The target was a DUF7718 domain-containing protein from unclassified Deltaproteobacteria, possibly a single domain of a larger chain. Its binding site lay mainly on beta strands, with help from helical residues alongside.

The target sequence: MGFTVQLEVWHDAKWNPIVRYDGSHGFPHKDVFRRNGESRKEPLKMSFKEALVFADKDIRDRWEIYLQRFLRGDWP

The starting binder, a 114-residue nanobody: QVQLVESGGGLVQAGGSLRLSCAASGSDLRYYATGWYRQAPGKQRELVAAINSVGLIFYADSVKGRFTLSRDNAKNTVYLQMNSLKPEDTAVYYCNVREGGDYWGQGTQVTVSS

The predicted pose of the binder on its target:
């Protein structure tokens, strides 16, 4: 099956995804979201187990930058 | 399978305090947004308090300064400390985790009498 790990913020009375790592579509990937609703997907060249560890570290290390960019309307 | 079990609800007089607990199994809460919603009869379910994967905490305006959310990752449990309770806080309180989708507990009743 897959995994999901994500950074979300409650803003404008809704949850807003900023960055999501998951294993849907048969491979691990990173989704990034703009405040305007646009998104894009980056495949990860690693196993699902490696992707989970990578995703947790990436979000913990970079969430402030991702949030700042998101709130400005930029890509995270 | 994700299971969320709420406890700590009850009847309390206005001005009193309660502490709600939500213990999770089948999900590691530290990776997800998780917290509490409430629903009074005839009203829509509303966010009360939530903590996201990086520890940012969000409160409804109506509870700021009175309620405190915390998460104990070792126990895979979230807590809601509710102080200075008012009759308008009367509702069923639901624990939630956002793991790809929303998962809900069965709810715990909080009743604040005047």
């Amino acid at each position: 099956m897959g995994f999901t790990v994500q950074l979300e913020v409650w803003h404008d009375a809704k949850w807003n995804p900023i960055v999501r790592y998951d294993g849907s579509h048969g491979f691990p990937h990173k989704d990034v979201f703009r405040r305007n609703g646009e998104s894009r997907k980056e495949p990860l060249k690693m196993s699902f187990k490696e992707a989970l560890v990578f995703a947790d570290k990436d979000i913990r290390d970079r969430w402030e930058i991702y949030l700042q960019r998101f709130l400005r309307g930029d890509w995270p | 399978q994700v299971q969320l079990v709420e406890s700590g609800g009850g009847l309390v007089q206005a001005g009193g305090s309660l502490r709600l607990s939500c213990a999770a199994s089948g999900s590691d809460l530290r990776y997800y947004a998780t917290g509490w919603y409430r629903q009074a009869p005839g009203k829509q379910r509303e966010l009360v308090a939530a903590i996201n994967s990086v520890g940012l905490i969000f409160y409804a305006d109506s509870v700021k300064g009175r309620f405190t959310l915390s998460r104990d990752n070792a126990k895979n449990t979230v807590y809601l400390q509710m102080n200075s309770l008012k009759p308008e806080d009367t509702a069923v309180y639901y624990c939630n985790v956002r793991e790809g989708g929303d998962y809900w507990g069965q709810g715990t009743q909080v009743t604040v009498s005047s």

Residues are numbered sequentially along each chain, not by an antibody scheme. In each round, a script made one or more substitutions in the parent, meaning the best binder so far. The structures and the changes in binding all came from computation, and none was measured.

Round 1 tried Asp28Ile + Phe58Tyr. Asp28, in the binder's CDR1 loop, had no steady partner, while Phe58 in CDR2 rested against the target's Val9, Trp10 and Trp15. With these substitutions, predicted binding appeared essentially unaffected, and the parent was kept. Ile28 found no partner either, and Tyr58 held both tryptophans but lost Val9. The target's Asp56 traded packing with the binder's Tyr31 for a salt bridge with its Arg30, so gains and losses may have cancelled.

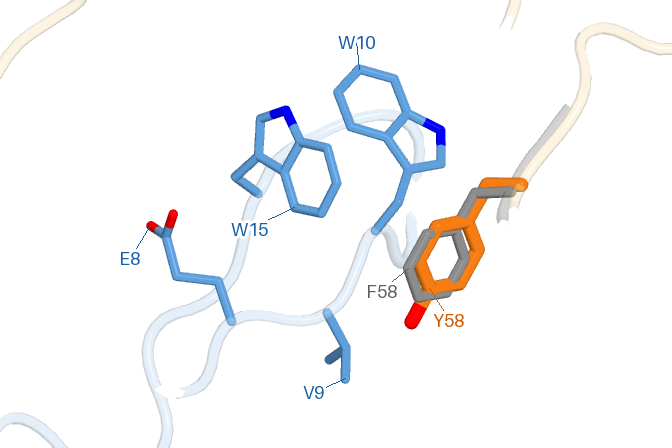
Phe58Tyr, with the old side chain in gray, the new one in orange, and the target's Glu8, Val9, Trp10 and Trp15 in blue. Here and below, any dashes link polar atoms that lie close in one sampled model; a bond that most other predictions lack is treated as absent in the text.

Round 2 made Arg98Asp in CDR3. The arginine had packed against the target's Glu8 and Trp15 and formed a salt bridge with that glutamate. The variant was predicted to bind much less strongly. Asp98 made a backbone hydrogen bond to the target's Gln6, but it left Trp15 and put a negative charge near Glu8, probably turning attraction into repulsion.

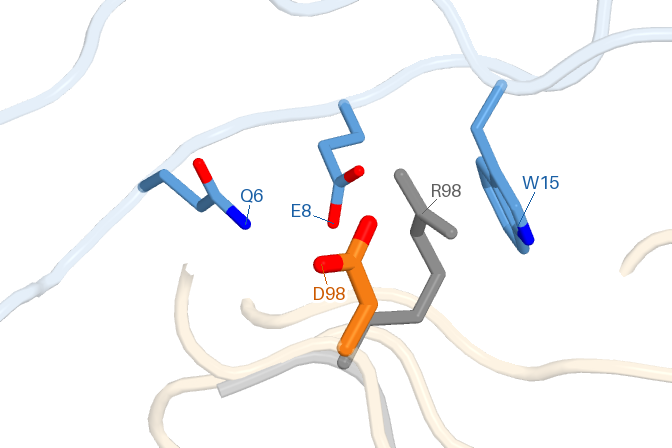
Arg98Asp beside the target's Gln6, Glu8 and Trp15.

Round 3 tested Arg98Pro, replacing the same partner of the target's Glu8 and Trp15. Carrying proline, the modelled complex appeared far less stable than the parent's. Pro98 still touched Trp15 but could form no salt bridge, and the binder's Tyr37 lost its hydrogen bond to that tryptophan. New contacts from the binder's Ala33 to Glu8 and its Asn52 to Trp15 apparently could not compensate. Even without repulsion, losing the arginine seemed costly.

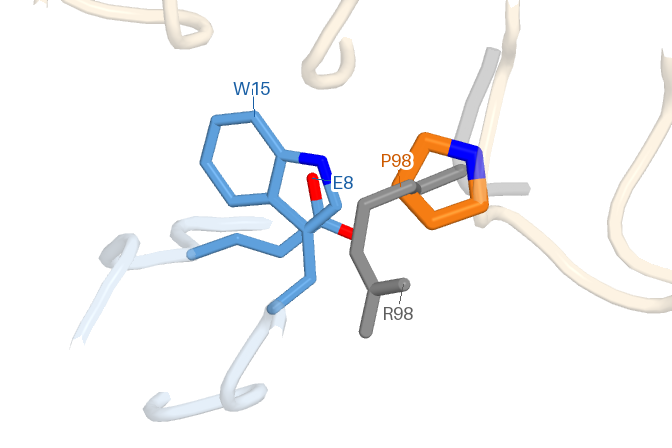
Arg98Pro near the target's Glu8 and Trp15, with the old binder laid onto the new pose.

Round 4 introduced Tyr32His + Asn52Val. Tyr32 in CDR1 had leaned on the target's Thr4 and hydrogen-bonded to its backbone, while Asn52 in CDR2 bonded to the backbone of the target's Glu8. Set against the parent, the variant was a weaker predicted binder. His32 only grazed Thr4, and Val52 exchanged the hydrogen bond for packing against the target's Trp15. Either change could have been responsible.

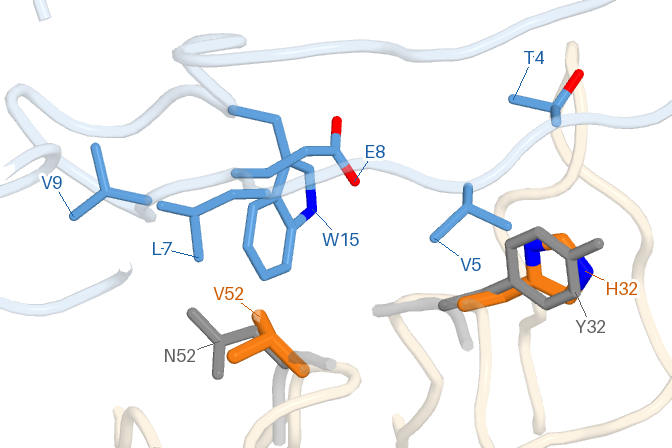
Tyr32His + Asn52Val among the target's Thr4, Val5, Leu7, Glu8, Val9 and Trp15.

Round 5 applied Asn52Ser alone, again altering the link to the target's Glu8 backbone. Binding was expected to fall sharply relative to the parent. Ser52 hardly reached Glu8. Serine can form hydrogen bonds, but it is shorter than asparagine and probably could not span the gap.

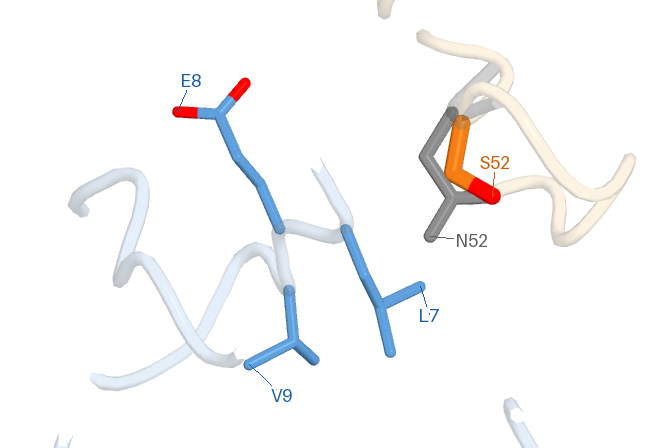
Asn52Ser next to the target's Leu7, Glu8 and Val9.

Round 6 combined Ala50Pro + Asn52Gly in CDR2, where the alanine had touched the target's Trp15 and the asparagine its Glu8 backbone. In their presence, predicted binding appeared greatly diminished. No reliable pose emerged, so new contacts could not be read. Glycine has no side chain to bond with, and proline may have distorted the local backbone.

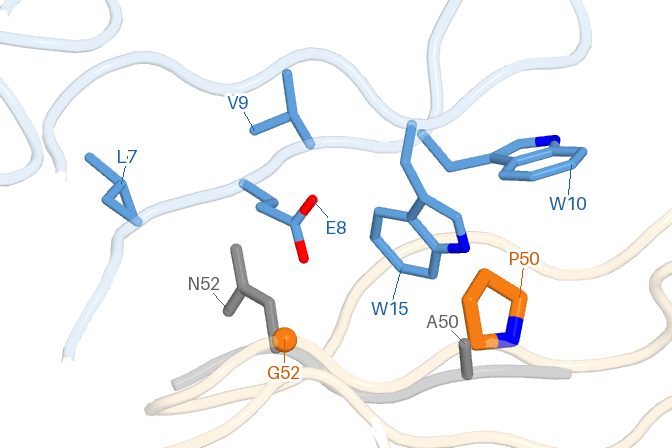
Ala50Pro + Asn52Gly laid onto the parent's pose, with the target's Leu7, Glu8, Val9, Trp10 and Trp15.

Round 7 brought Tyr31Lys + Val54Glu. Tyr31 in CDR1 had lain against the target's Val5 and Asp56, and Val54 in CDR2 against its Leu7, Ile59 and Trp63. By prediction, the variant bound much less strongly, and its position on the target was uncertain. Pushing a charged glutamate into that hydrophobic patch was a plausible cause, though the tyrosine's ring was lost too.

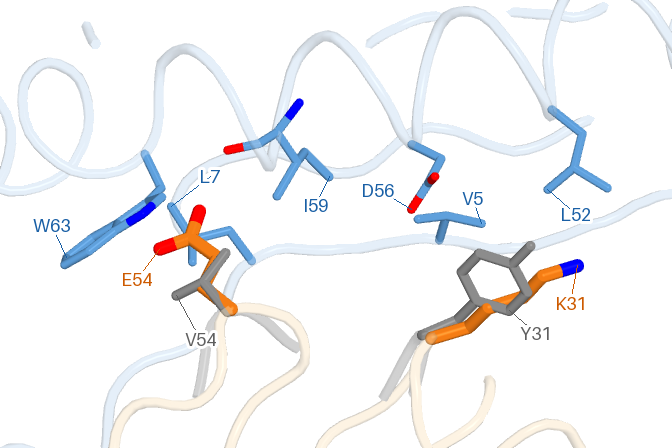
Tyr31Lys + Val54Glu laid onto the parent's pose, with the target's Val5, Leu7, Leu52, Asp56, Ile59 and Trp63.

Round 8 made Ala33Glu, at a CDR1 residue that had sat against the target's Trp15. With glutamate there, the computed complex appeared far less stable than the parent's and had no dependable arrangement. A space suited to a methyl group probably could not take a longer, charged side chain, especially with the target's Glu8 nearby.

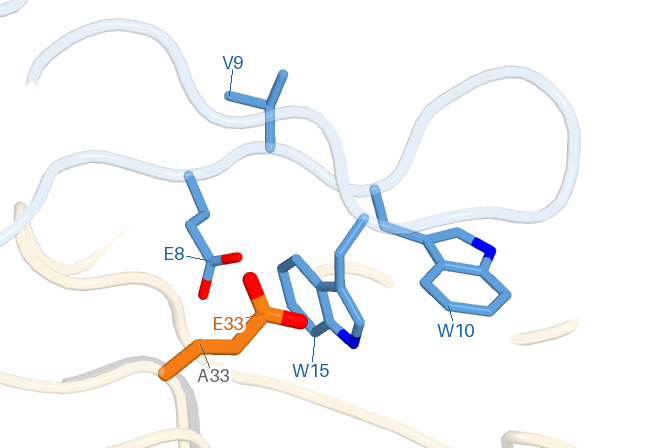
Ala33Glu laid onto the parent's pose, with the target's Glu8, Val9, Trp10 and Trp15.

Round 9 paired Tyr31Lys + Arg98His, changing the residues that met the target's Val5 and Asp56, and its Glu8 and Trp15, respectively. Compared with the parent, this was a much weaker predicted binder. Lys31 merely brushed the target's Thr4 and Gln6. His98 kept Trp15 but offered Glu8 a hydrogen bond in place of the salt bridge, as suits a mostly neutral side chain. The binder's Tyr32 and Tyr37 also lost hydrogen bonds, and its Val54 slipped off the target's Ile59, suggesting a wider loosening.

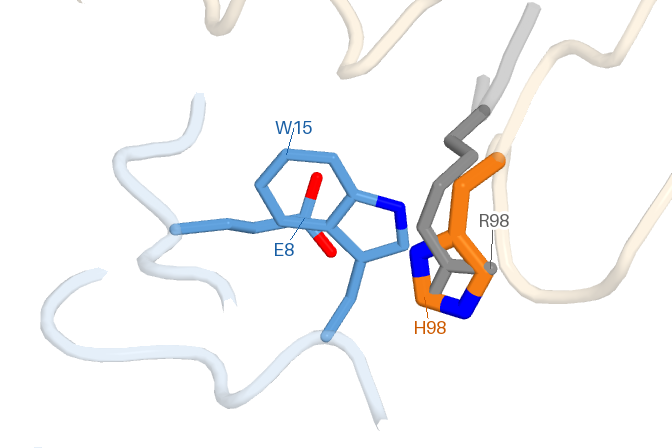
Arg98His beside the target's Glu8 and Trp15.

Round 10 tried Ser53Lys + Arg98Glu. Ser53 in CDR2 had hydrogen-bonded to the backbone of the target's Gln6, and Arg98 had paired with its Glu8. Binding was expected to drop far below the parent's, and the variant could not be placed with confidence. Glu98 may have repelled Glu8, while the long lysine may not have fitted where serine had.

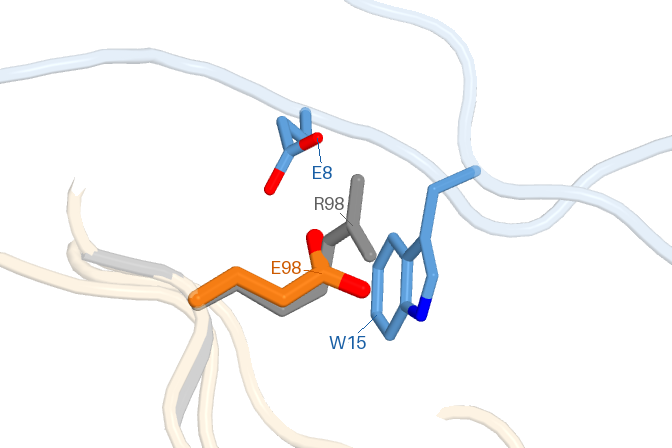
Arg98Glu laid onto the parent's pose, with the target's Glu8 and Trp15.

Round 11 tested Tyr32Gly + Val54Thr. The tyrosine had engaged the target's Thr4, and the valine its Leu7, Ile59 and Trp63. With both replaced, predicted binding appeared much reduced, leaving no trustworthy pose to inspect. Glycine removes side-chain packing, and threonine, though shaped like valine, would bring a hydroxyl to a greasy surface. Both could have contributed.

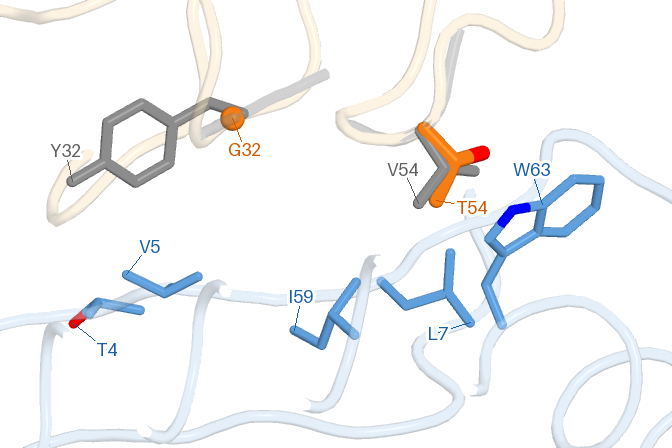
Tyr32Gly + Val54Thr laid onto the parent's pose, with the target's Thr4, Val5, Leu7, Ile59 and Trp63.

Round 12 made Tyr32Phe + Asn52Asp, at the residues that had bonded to the target's backbone at Thr4 and Glu8. The variant was predicted to bind far less strongly. Phe32 kept the packing on Thr4 without the hydrogen bond, Asp52 scarcely met Glu8, and the binder's Phe58 lost the target's Val9. Aspartate lacks asparagine's hydrogen-bond donor and adds negative charge near a glutamate, making it a likely cause, though it was not tested alone.

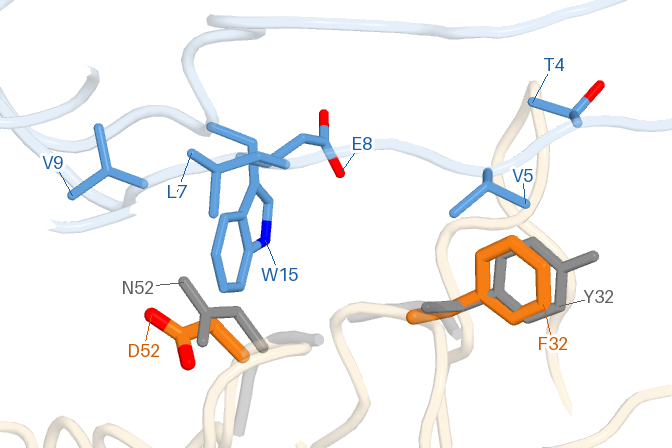
Tyr32Phe + Asn52Asp among the target's Thr4, Val5, Leu7, Glu8, Val9 and Trp15.

Round 13 introduced Tyr31Ser + Asn52Tyr, replacing the ring against the target's Val5 and Asp56 and the amide at its Glu8 backbone. The modelled complex appeared much less stable than the parent's, with no convincing binding geometry. Serine may have been too small to preserve the packing, and tyrosine too bulky for asparagine's place.

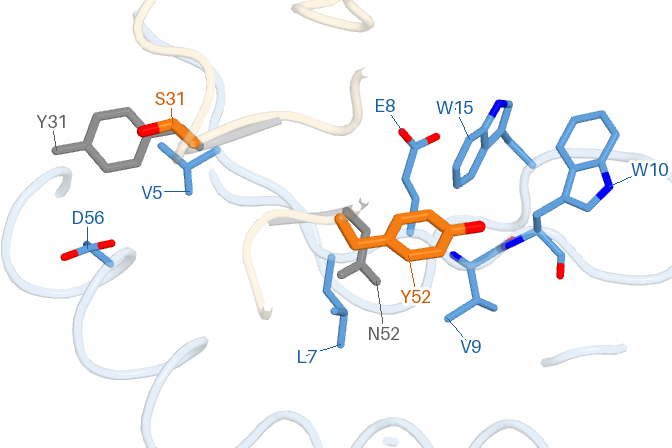
Tyr31Ser + Asn52Tyr laid onto the parent's pose, with the target's Val5, Leu7, Glu8, Val9, Trp10, Trp15 and Asp56.

Round 14 applied Phe58Asn to the ring that had covered the target's Val9, Trp10 and Trp15. Set against the parent, the variant was a roughly equivalent predicted binder, and it was not carried forward. Asn58 touched only Trp10. Together with round 1, this suggested that the phenylalanine contributed less than its contacts implied.

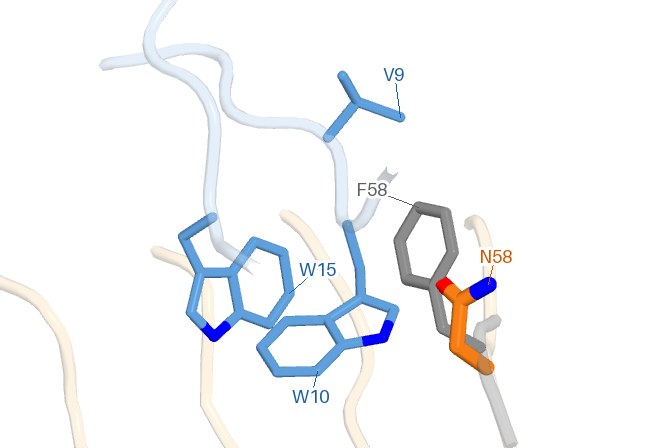
Phe58Asn beside the target's Val9, Trp10 and Trp15.

Round 15 tried Glu99Gln + Gly100Arg in CDR3. Glu99 had made no lasting contact, and Gly100 had only skimmed the target's Thr4. Binding was expected to increase, and the variant became the new parent. Arg100 formed a salt bridge with the target's Asp22, Gln99 lightly touched the target's Gln6, and the binder's Tyr32 gained packing on Gln6 as well. The new charge pair probably helped, although removing the glutamate's negative charge may also have mattered.

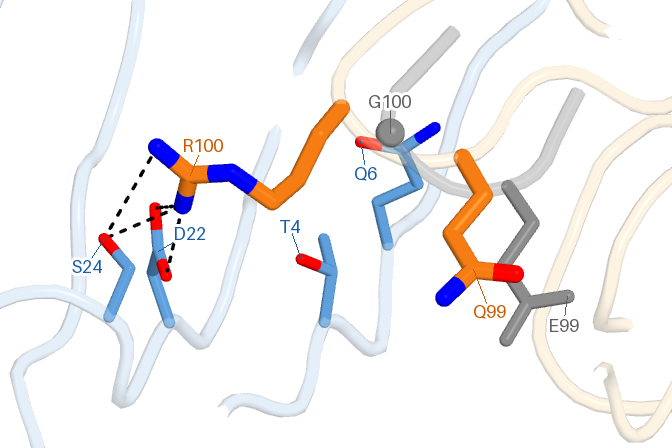
Glu99Gln + Gly100Arg with the target's Thr4, Gln6, Asp22 and Ser24.

Round 16 added Tyr32Leu to that parent, in which the tyrosine packed against the target's Thr4 and Gln6 and bonded to the Thr4 backbone. In the presence of leucine, predicted binding appeared enhanced, and the substitution was kept. Leu32 retained both packing partners without the hydrogen bond. The binder's Gln99 now lay against Thr4, and its Arg100 against the target's Arg20, despite their like charges. The smaller hydrophobic side chain may have let CDR3 settle closer.

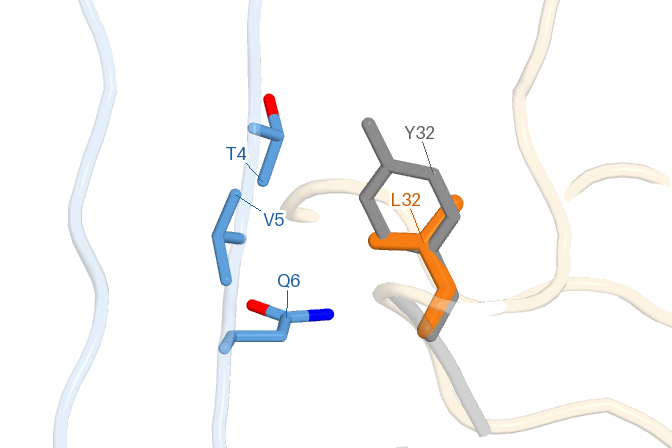
Tyr32Leu beside the target's Thr4, Val5 and Gln6.

The best design overall carried Tyr32Leu + Glu99Gln + Gly100Arg. It was predicted to bind far better than the starting nanobody, with a confidently modelled interface.

Its sequence: QVQLVESGGGLVQAGGSLRLSCAASGSDLRYLATGWYRQAPGKQRELVAAINSVGLIFYADSVKGRFTLSRDNAKNTVYLQMNSLKPEDTAVYYCNVRQRGDYWGQGTQVTVSS

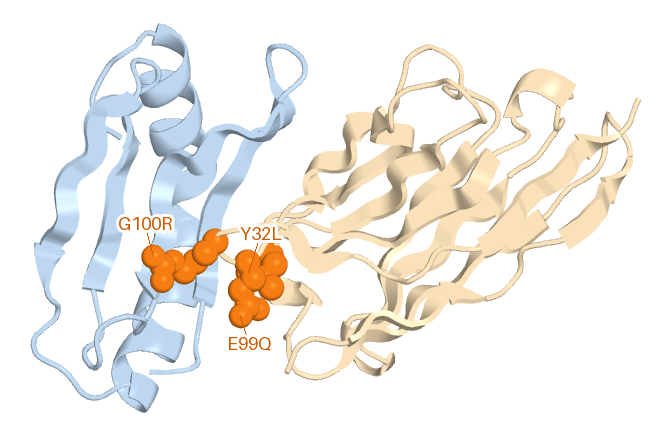
The whole final complex, with the target in pale blue, the binder in pale orange and the side chains that differ from the start as orange spheres.

For this target, the predictions favored a binder that hydrogen-bonded to the strand backbone and met acidic side chains with positive charge. The clearest needs were the binder's Asn52, whose amide reached the backbone of the target's Glu8, and its Arg98, which paired with the Glu8 side chain. Every variant that replaced either fared worse. The binder's Arg100, introduced with Gln99, extended the interface to the target's Asp22 and Ser24, while its Ser53 held the backbone at the target's Gln6.

Around those polar contacts, the favored binder had a small Ala33 and Ala50 against the target's Trp15, a hydrophobic Val54 against the target's Leu7, Ile59 and Trp63, and an aromatic Tyr31 across the target's Val5, Leu52 and Asp56. The evidence for binder positions 31, 50, 53 and 54 came only from paired substitutions, so it was less firm. Leucine beat tyrosine at binder position 32 once CDR3 had changed, and position 58 tolerated both tyrosine and asparagine. The predictions argued against acidic residues near the target's Glu8, polar groups on its hydrophobic patch, and swaps that give up the reach of the binder's Asn52 or the charge of its Arg98.